Nanobody Design Against a Penicillinase Repressor

A site that mixes greasy side chains with charged ones poses a double problem: a binder must cover the hydrocarbon while leaving each charge a partner or access to water. The penicillinase repressor of Anaerorhabdus furcosa presented such a surface across its helices, strands and loops.

Target sequence: MKKLPEAELEIMNVLWREDRPLKTSEIAEFCKQNNWTMSTIQALLARLLERKFVTLEKDGRIKYYQPLVKENEYKSQETVWFLNKVHNNSMKSLVTSLIDSTKLTKSDIDELEEILKKAGK

Starting nanobody: QVQLQESGGGLVQAGGSLRLSCAASGSTSSISAMGWYRQAPGKEREFVAAINDRGGTLYADSVKGRFTISRDNAKNTVYLQMNSLKPEDTAVYYCAVPQIFPGLSDYWGQGTQVTVSS

Folding the sequences together gives this model.
Amino acid sequence: MKKLPEAELEIMNVLWREDRPLKTSEIAEFCKQNNWTMSTIQALLARLLERKFVTLEKDGRIKYYQPLVKENEYKSQETVWFLNKVHNNSMKSLVTSLIDSTKLTKSDIDELEEILKKAGK
Amino acid sequence: QVQLQESGGGLVQAGGSLRLSCAASGSTSSISAMGWYRQAPGKEREFVAAINDRGGTLYADSVKGRFTISRDNAKNTVYLQMNSLKPEDTAVYYCAVPQIFPGLSDYWGQGTQVTVSS
């Protein structure tokens, strides 16, 4: 499994942002801009359960979901995978591509320098 | 790097109980979820249960209601309480920190044998 399909990632972003167990109706409300039917929401949640990305707790008939996978863990592994598969494990290639394709402010540069200093220790 | 060590397997009669433990050591600060998988001879490894660092759980349908996963974050240890054991639960049980993306190494223990006699 390389990365989540976009729709499943949208559900995960809601779960990571809200940081509490959510029932299906709450997930649907947070995703209403997607114009998904309830059956689509339920199918996406079933896929996330199959992939072991979410927990499932029941209180009577009500199903509650929370992340099994942390946001920072997903992001870190996705970045390592991207580095491996797209940039052939070249950190220089990854960073160069990012710098070339984004407009860095002075604040961005200062923040990156601080991060690199911490990594070098 | 994470090292996982399982314990608690053994032979038990059907209807009996066992408690498995898995201690994690090494670079454990980024581990959010830990879980159990099992593999019977000649079968593919299958998911059993997982727990996140807040106590949220997920169970395979075949064990739900019989198995309970729990976690002691201070000890980096996950437990699997197995009740009402059946002969079909016979397998090598592996503790795991599965990787999300292929090409990254999963962390697996050596496995502990669970045998349920009829």

All structures were modeled, and every verdict on binding was predicted from them, not measured. Residues are numbered sequentially, without an antibody scheme. Each variant was compared with the parent sequence, the best design up to that point.

The first variant combined S32I, G56P and I100L, and was predicted to bind far worse. The binder's S32 had hydrogen-bonded to target E73, G56 had skimmed the target's strands, and I100 had nestled among target F53, V69, E73, Y74 and Q77. Isoleucine lacks serine's hydroxyl, but without a reliable model of the complex, no swap could be singled out.

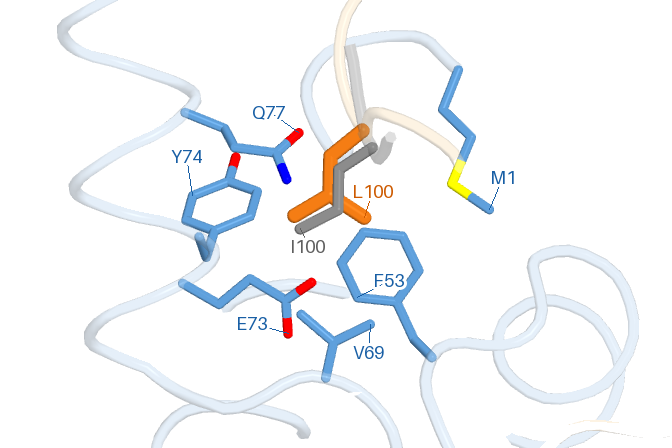
I100L near target F53, V69 and Y74, with the old side chain gray, the new one orange and target residues blue. These views use one predicted model apiece and draw its polar contacts as dashes; the discussion ignores those that don't recur across predictions.

With R54K and P102E, predicted binding was stronger. In CDR2, lysine preserved arginine's salt bridge to target D19, as its positive charge allows. In CDR3, proline had rested on target M1, whereas glutamate found no steady partner. These contacts did not explain the gain. Both swaps entered the parent sequence.

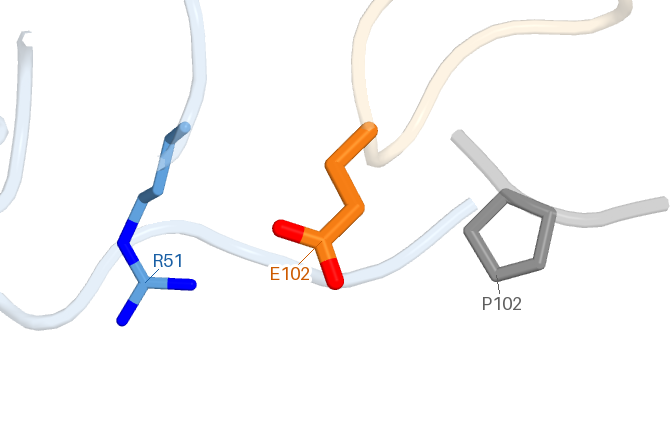
P102E near target R51, with the old binder overlaid on the new pose.

S32L, G56V and L58I sent computed binding sharply down, leaving no dependable pose. The swaps removed the hydroxyl that bonded to target E73, added bulk beside target T55 and Q66, and reshaped a contact with target K52 and L68. Any of these could have mattered.

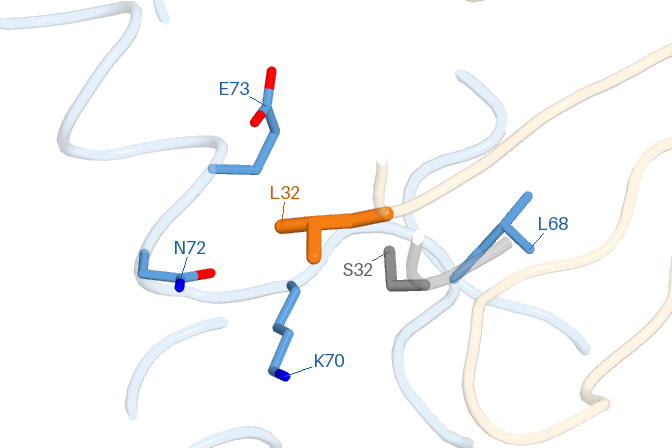
S32L beside target K70 and E73.

A variant carrying K54H and L58I was much less likely to bind, by the model, which could not place it with confidence. Histidine is short and usually neutral, probably a poor substitute for lysine opposite target D19. L58I, shared with the previous variant, was also a suspect.

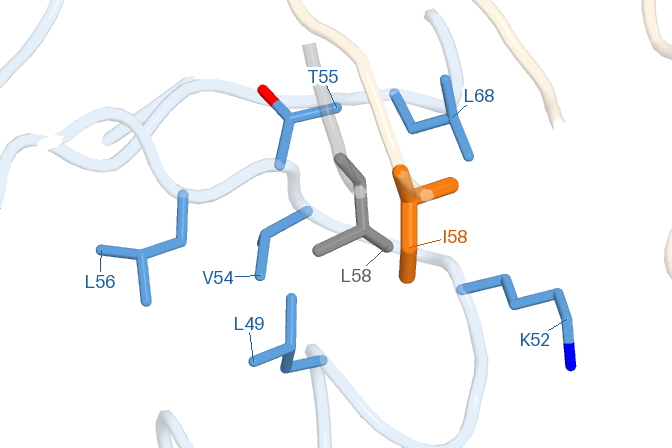
L58I among target L49, K52 and L68.

A33F with T57R was predicted to bind worse. Phenylalanine extended the CDR1 contact from target L68 to V69 as well. Arginine, however, only grazed target T55 and L56, losing the backbone hydrogen bond that threonine had made with L56. That loss may have outweighed the added hydrophobic contact.

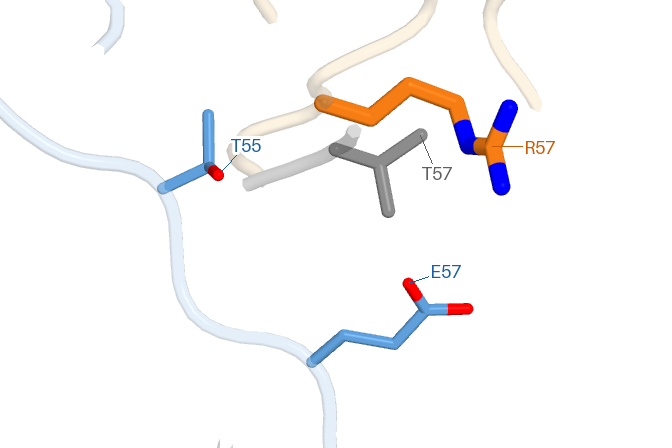
T57R beside target T55 and E57.

E102G left predicted binding essentially unchanged. Glutamate had held no lasting contact and glycine merely brushed target Q77, suggesting that the acidic side chain contributed little. The parent sequence kept E102.

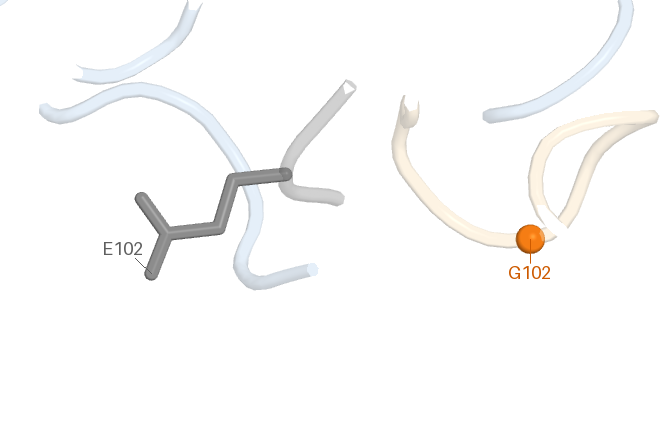
E102G, with the old binder overlaid on the new pose and no target residue close enough to draw.

After S105P, computed binding stayed about level. Neither residue at this CDR3 position engaged the target steadily, and the loop apparently tolerated proline's restricted backbone. The swap was not adopted here.

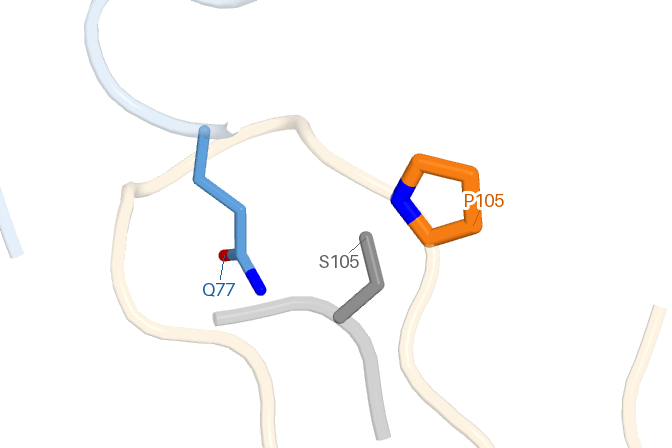
S105P near target Q77.

G56P alone made predicted binding weaker. Proline pressed against target T55 and Q66, which glycine had scarcely reached, and binder N52 gained a hydrogen bond to the backbone of target L68. Yet the backbone bond between binder T57 and target L56 disappeared again. Glycine's flexibility probably helped CDR2 line up with that strand.

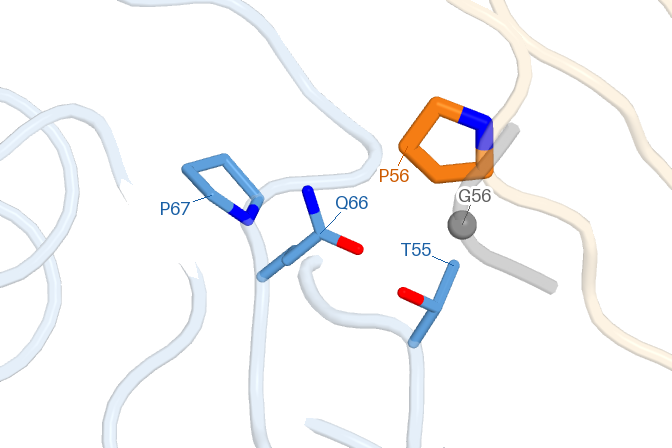
G56P beside target T55, Q66 and P67.

M34W, K54R and S105P together were predicted to bind better. Arginine maintained the salt bridge to target D19, while positions 34 and 105 had no steady target contact before or after. Nearby, binder A33 gained a backbone hydrogen bond with target L68, binder D53 settled against target K70, and binder S32 traded its bond to target E73 for contact with V69. Tryptophan may have repositioned CDR1 from within, though it was never tested alone. All three swaps were carried forward.

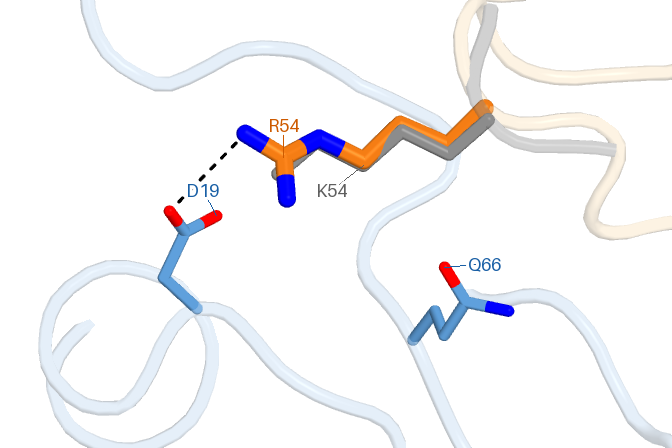
K54R near target D19 and Q66.

With I31L, A33V and D53Y, computed binding fell steeply and the pose became uncertain. Binder I31 had only brushed target K70, but D53 had formed a salt bridge with it, which neutral tyrosine cannot do. Valine might also have disturbed the backbone bond between position 33 and target L68.

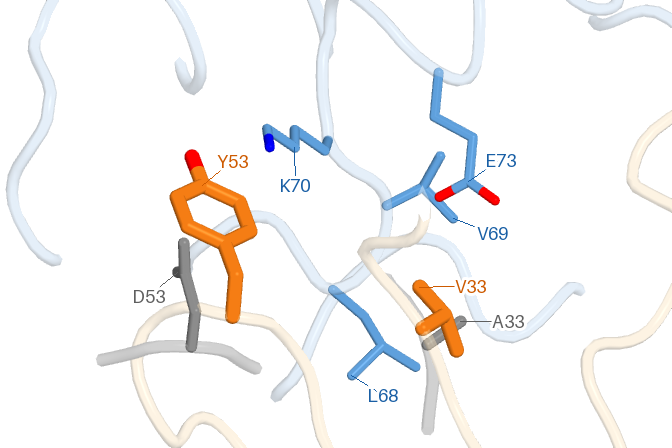
D53Y and A33V near target L68, V69 and K70.

Predicted binding was far weaker for S32T, D53Y and F101W, with no trustworthy complex to inspect. Target K70 again lost its acidic partner, and threonine added a methyl group nearby. Tryptophan may also have been too large for the place binder F101 had occupied, against target K2, K3, Y74, Q77, E78 and W81.

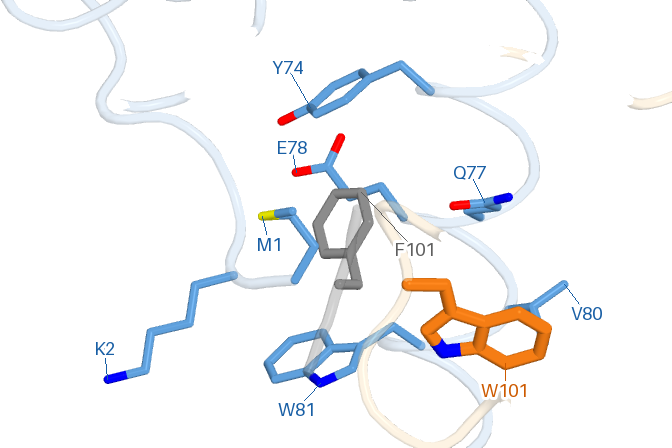
F101W near target K2, Y74 and W81.

S32G, I100D and F101L made the nanobody much less likely to bind, by the model, and its placement was unresolved. Aspartate put a charge where isoleucine had covered target F53, V69 and Y74, and burying an unpaired charge is costly. That was a plausible cause, although the other swaps also trimmed contacting side chains.

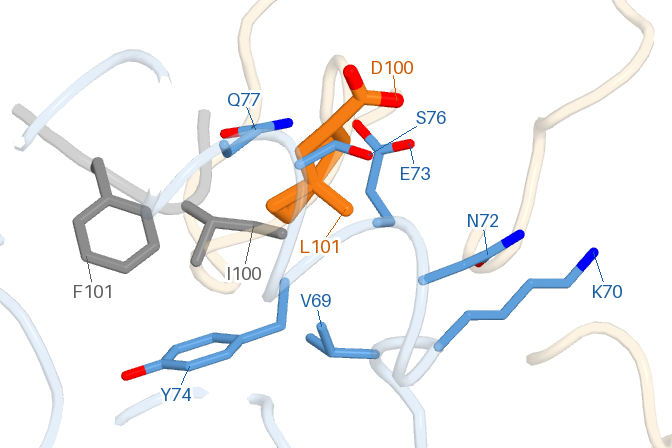
F101L and I100D overlaid on the earlier pose, near target V69, E73, Y74 and Q77.

E102L was predicted to bind better. In the current parent sequence, glutamate had lain against target M1 and bonded to its backbone. Leucine instead made a backbone hydrogen bond with target K2 and, as the pose shifted, took over the patch formerly held by binder I100: target F53, V69, E73, Y74 and Q77. Its branched hydrocarbon probably suited the rings and aliphatic groups there.

The shift reached other binder residues too. F101 moved to target L68, L58 met target L49, and P98 met target E73. S32 regained its bond to that glutamate, while A33 lost its backbone bond with target L68. This variant became the parent sequence.

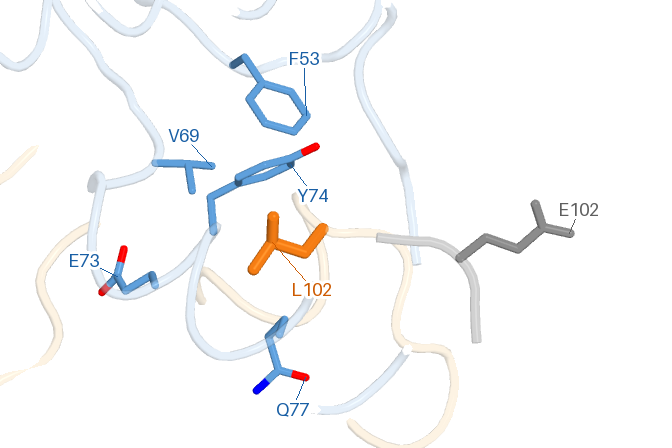
E102L among target F53, V69 and Y74, with the old binder overlaid on the new pose.

For I51H, L102Y and L104S, computed binding went far down, and no convincing pose emerged. Binder I51 had made only glancing contact with target L68. Tyrosine may have overfilled the patch around target F53, while serine removed the hydrocarbon that had lain against target M1 and Q77.

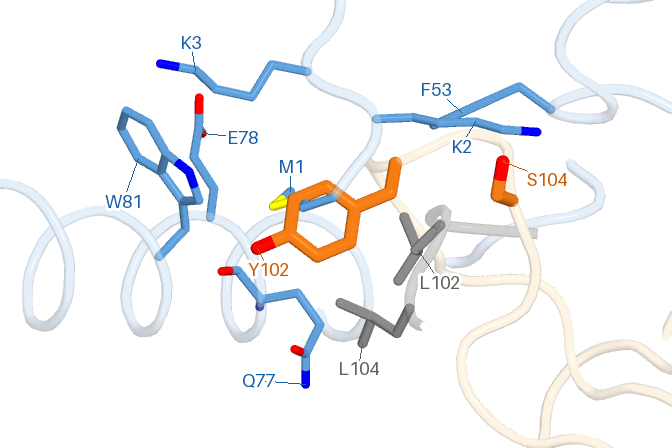
L102Y and L104S overlaid on the earlier pose, near target M1, F53 and Q77.

The combination of T57S, F101Y and L104D was predicted to bind much worse. Serine preserved threonine's hydrogen bonds to target L56 and E57, which pointed toward CDR3 as the cause. There, Y101 gave up target K2 and L68 and only grazed Q77, D104 lost hold of target M1 and Q77, and the unchanged L102 lost its backbone bond to target K2. The added polarity may have drawn the loop away.

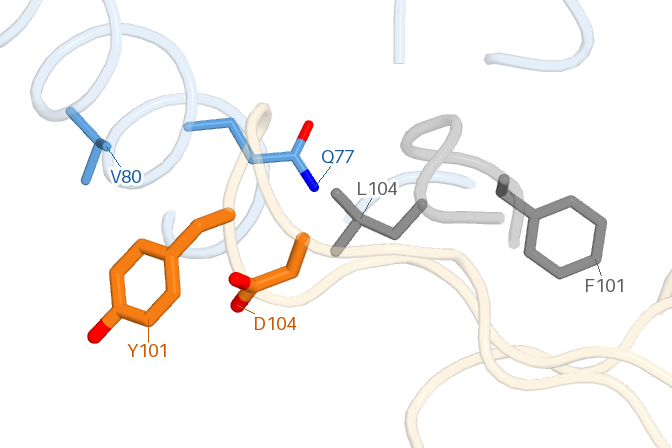
F101Y and L104D near target Q77 and V80, with the old binder overlaid on the new pose.

I51M, G56L and L58F, all in CDR2, gave far weaker predicted binding and no settled arrangement. Position 51 had hardly engaged the target. Leucine may have crowded the strands at target T55, E57 and Q66, and phenylalanine changed the shape presented to target L49.

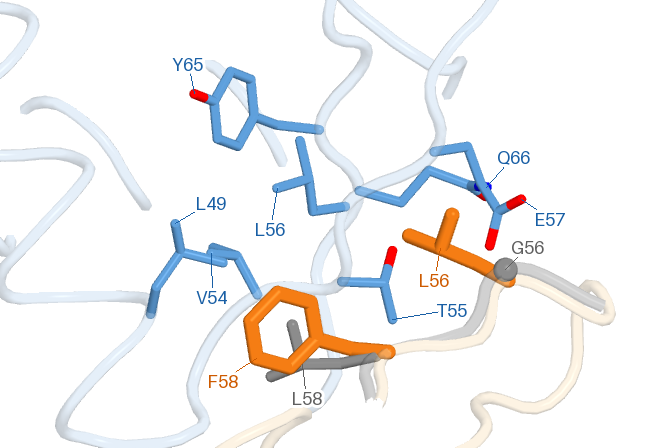
L58F and G56L overlaid on the earlier pose, near target L49, T55 and Q66.

Pairing L58F with L104V lowered computed binding greatly, and the nanobody could not be positioned reliably. One swap enlarged the side chain facing target L49, and the other shortened that facing target M1 and Q77. This variant could not separate their effects.

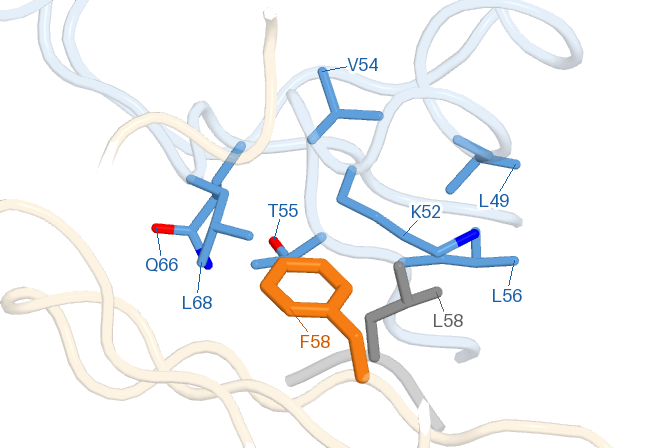
L58F from the paired swaps, overlaid on the earlier pose near target L49 and K52.

On its own, L58F was predicted to bind far worse. Replacing the leucine against target L49 was enough to leave the pose in doubt, so it could account for the two preceding results. Both side chains are hydrophobic, which suggested that the ring's size or shape was the obstacle.

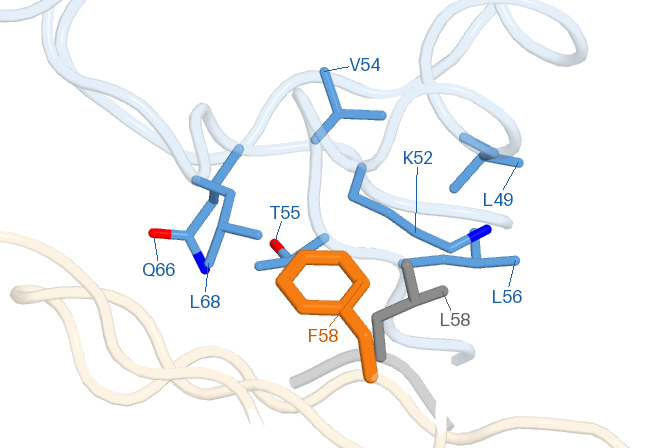
L58F alone, overlaid on the earlier pose near target L49, V54 and L56.

With I51D, G56M and L104I, binding was much less likely, by the model, and no credible complex formed. Aspartate introduced charge at a position that usually faces a nanobody's core, methionine added bulk beside target T55 and Q66, and isoleucine reshaped the contact with target M1 and Q77. Their separate effects remained unknown.

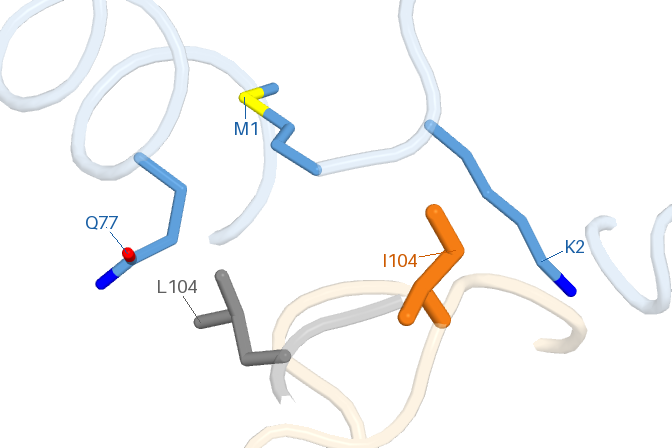
L104I overlaid on the earlier pose, near target M1, K2 and Q77.

The best design was the E102L variant, which differed from the start by M34W, P102L and S105P. It was predicted to bind far better than the starting nanobody, with moderate confidence in its modeled interface.

Final sequence: QVQLQESGGGLVQAGGSLRLSCAASGSTSSISAWGWYRQAPGKEREFVAAINDRGGTLYADSVKGRFTISRDNAKNTVYLQMNSLKPEDTAVYYCAVPQIFLGLPDYWGQGTQVTVSS

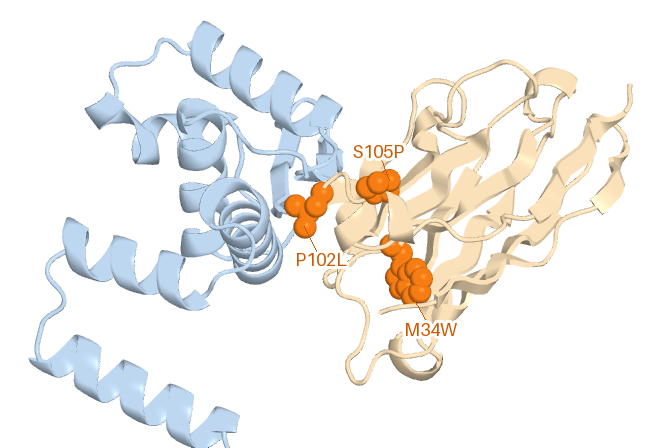
The final complex, with the target pale blue, the binder pale orange and side chains that differ from the start as orange spheres.

The predictions favored a hydrophobic CDR3, with L102 covering target F53, V69 and Y74, F101 against target L68, and L104 against target M1 and Q77. Around it they favored matched polar groups: S32 for target E73, an acid at 53 for target K70, and arginine or lysine at 54 for target D19. CDR2 fared best with glycine at 56, the backbone of 57 paired to target L56, and leucine at 58. W34 and P105 were retained without steady target contacts.

The clearest things to avoid, each tested alone, were phenylalanine at 58 and proline at 56. Combined swaps also argued, less directly, against removing the salt bridges or making the hydrophobic contacts of CDR3 polar. In these models, extra side-chain contact did not make up for losing the backbone bond to the target's strand.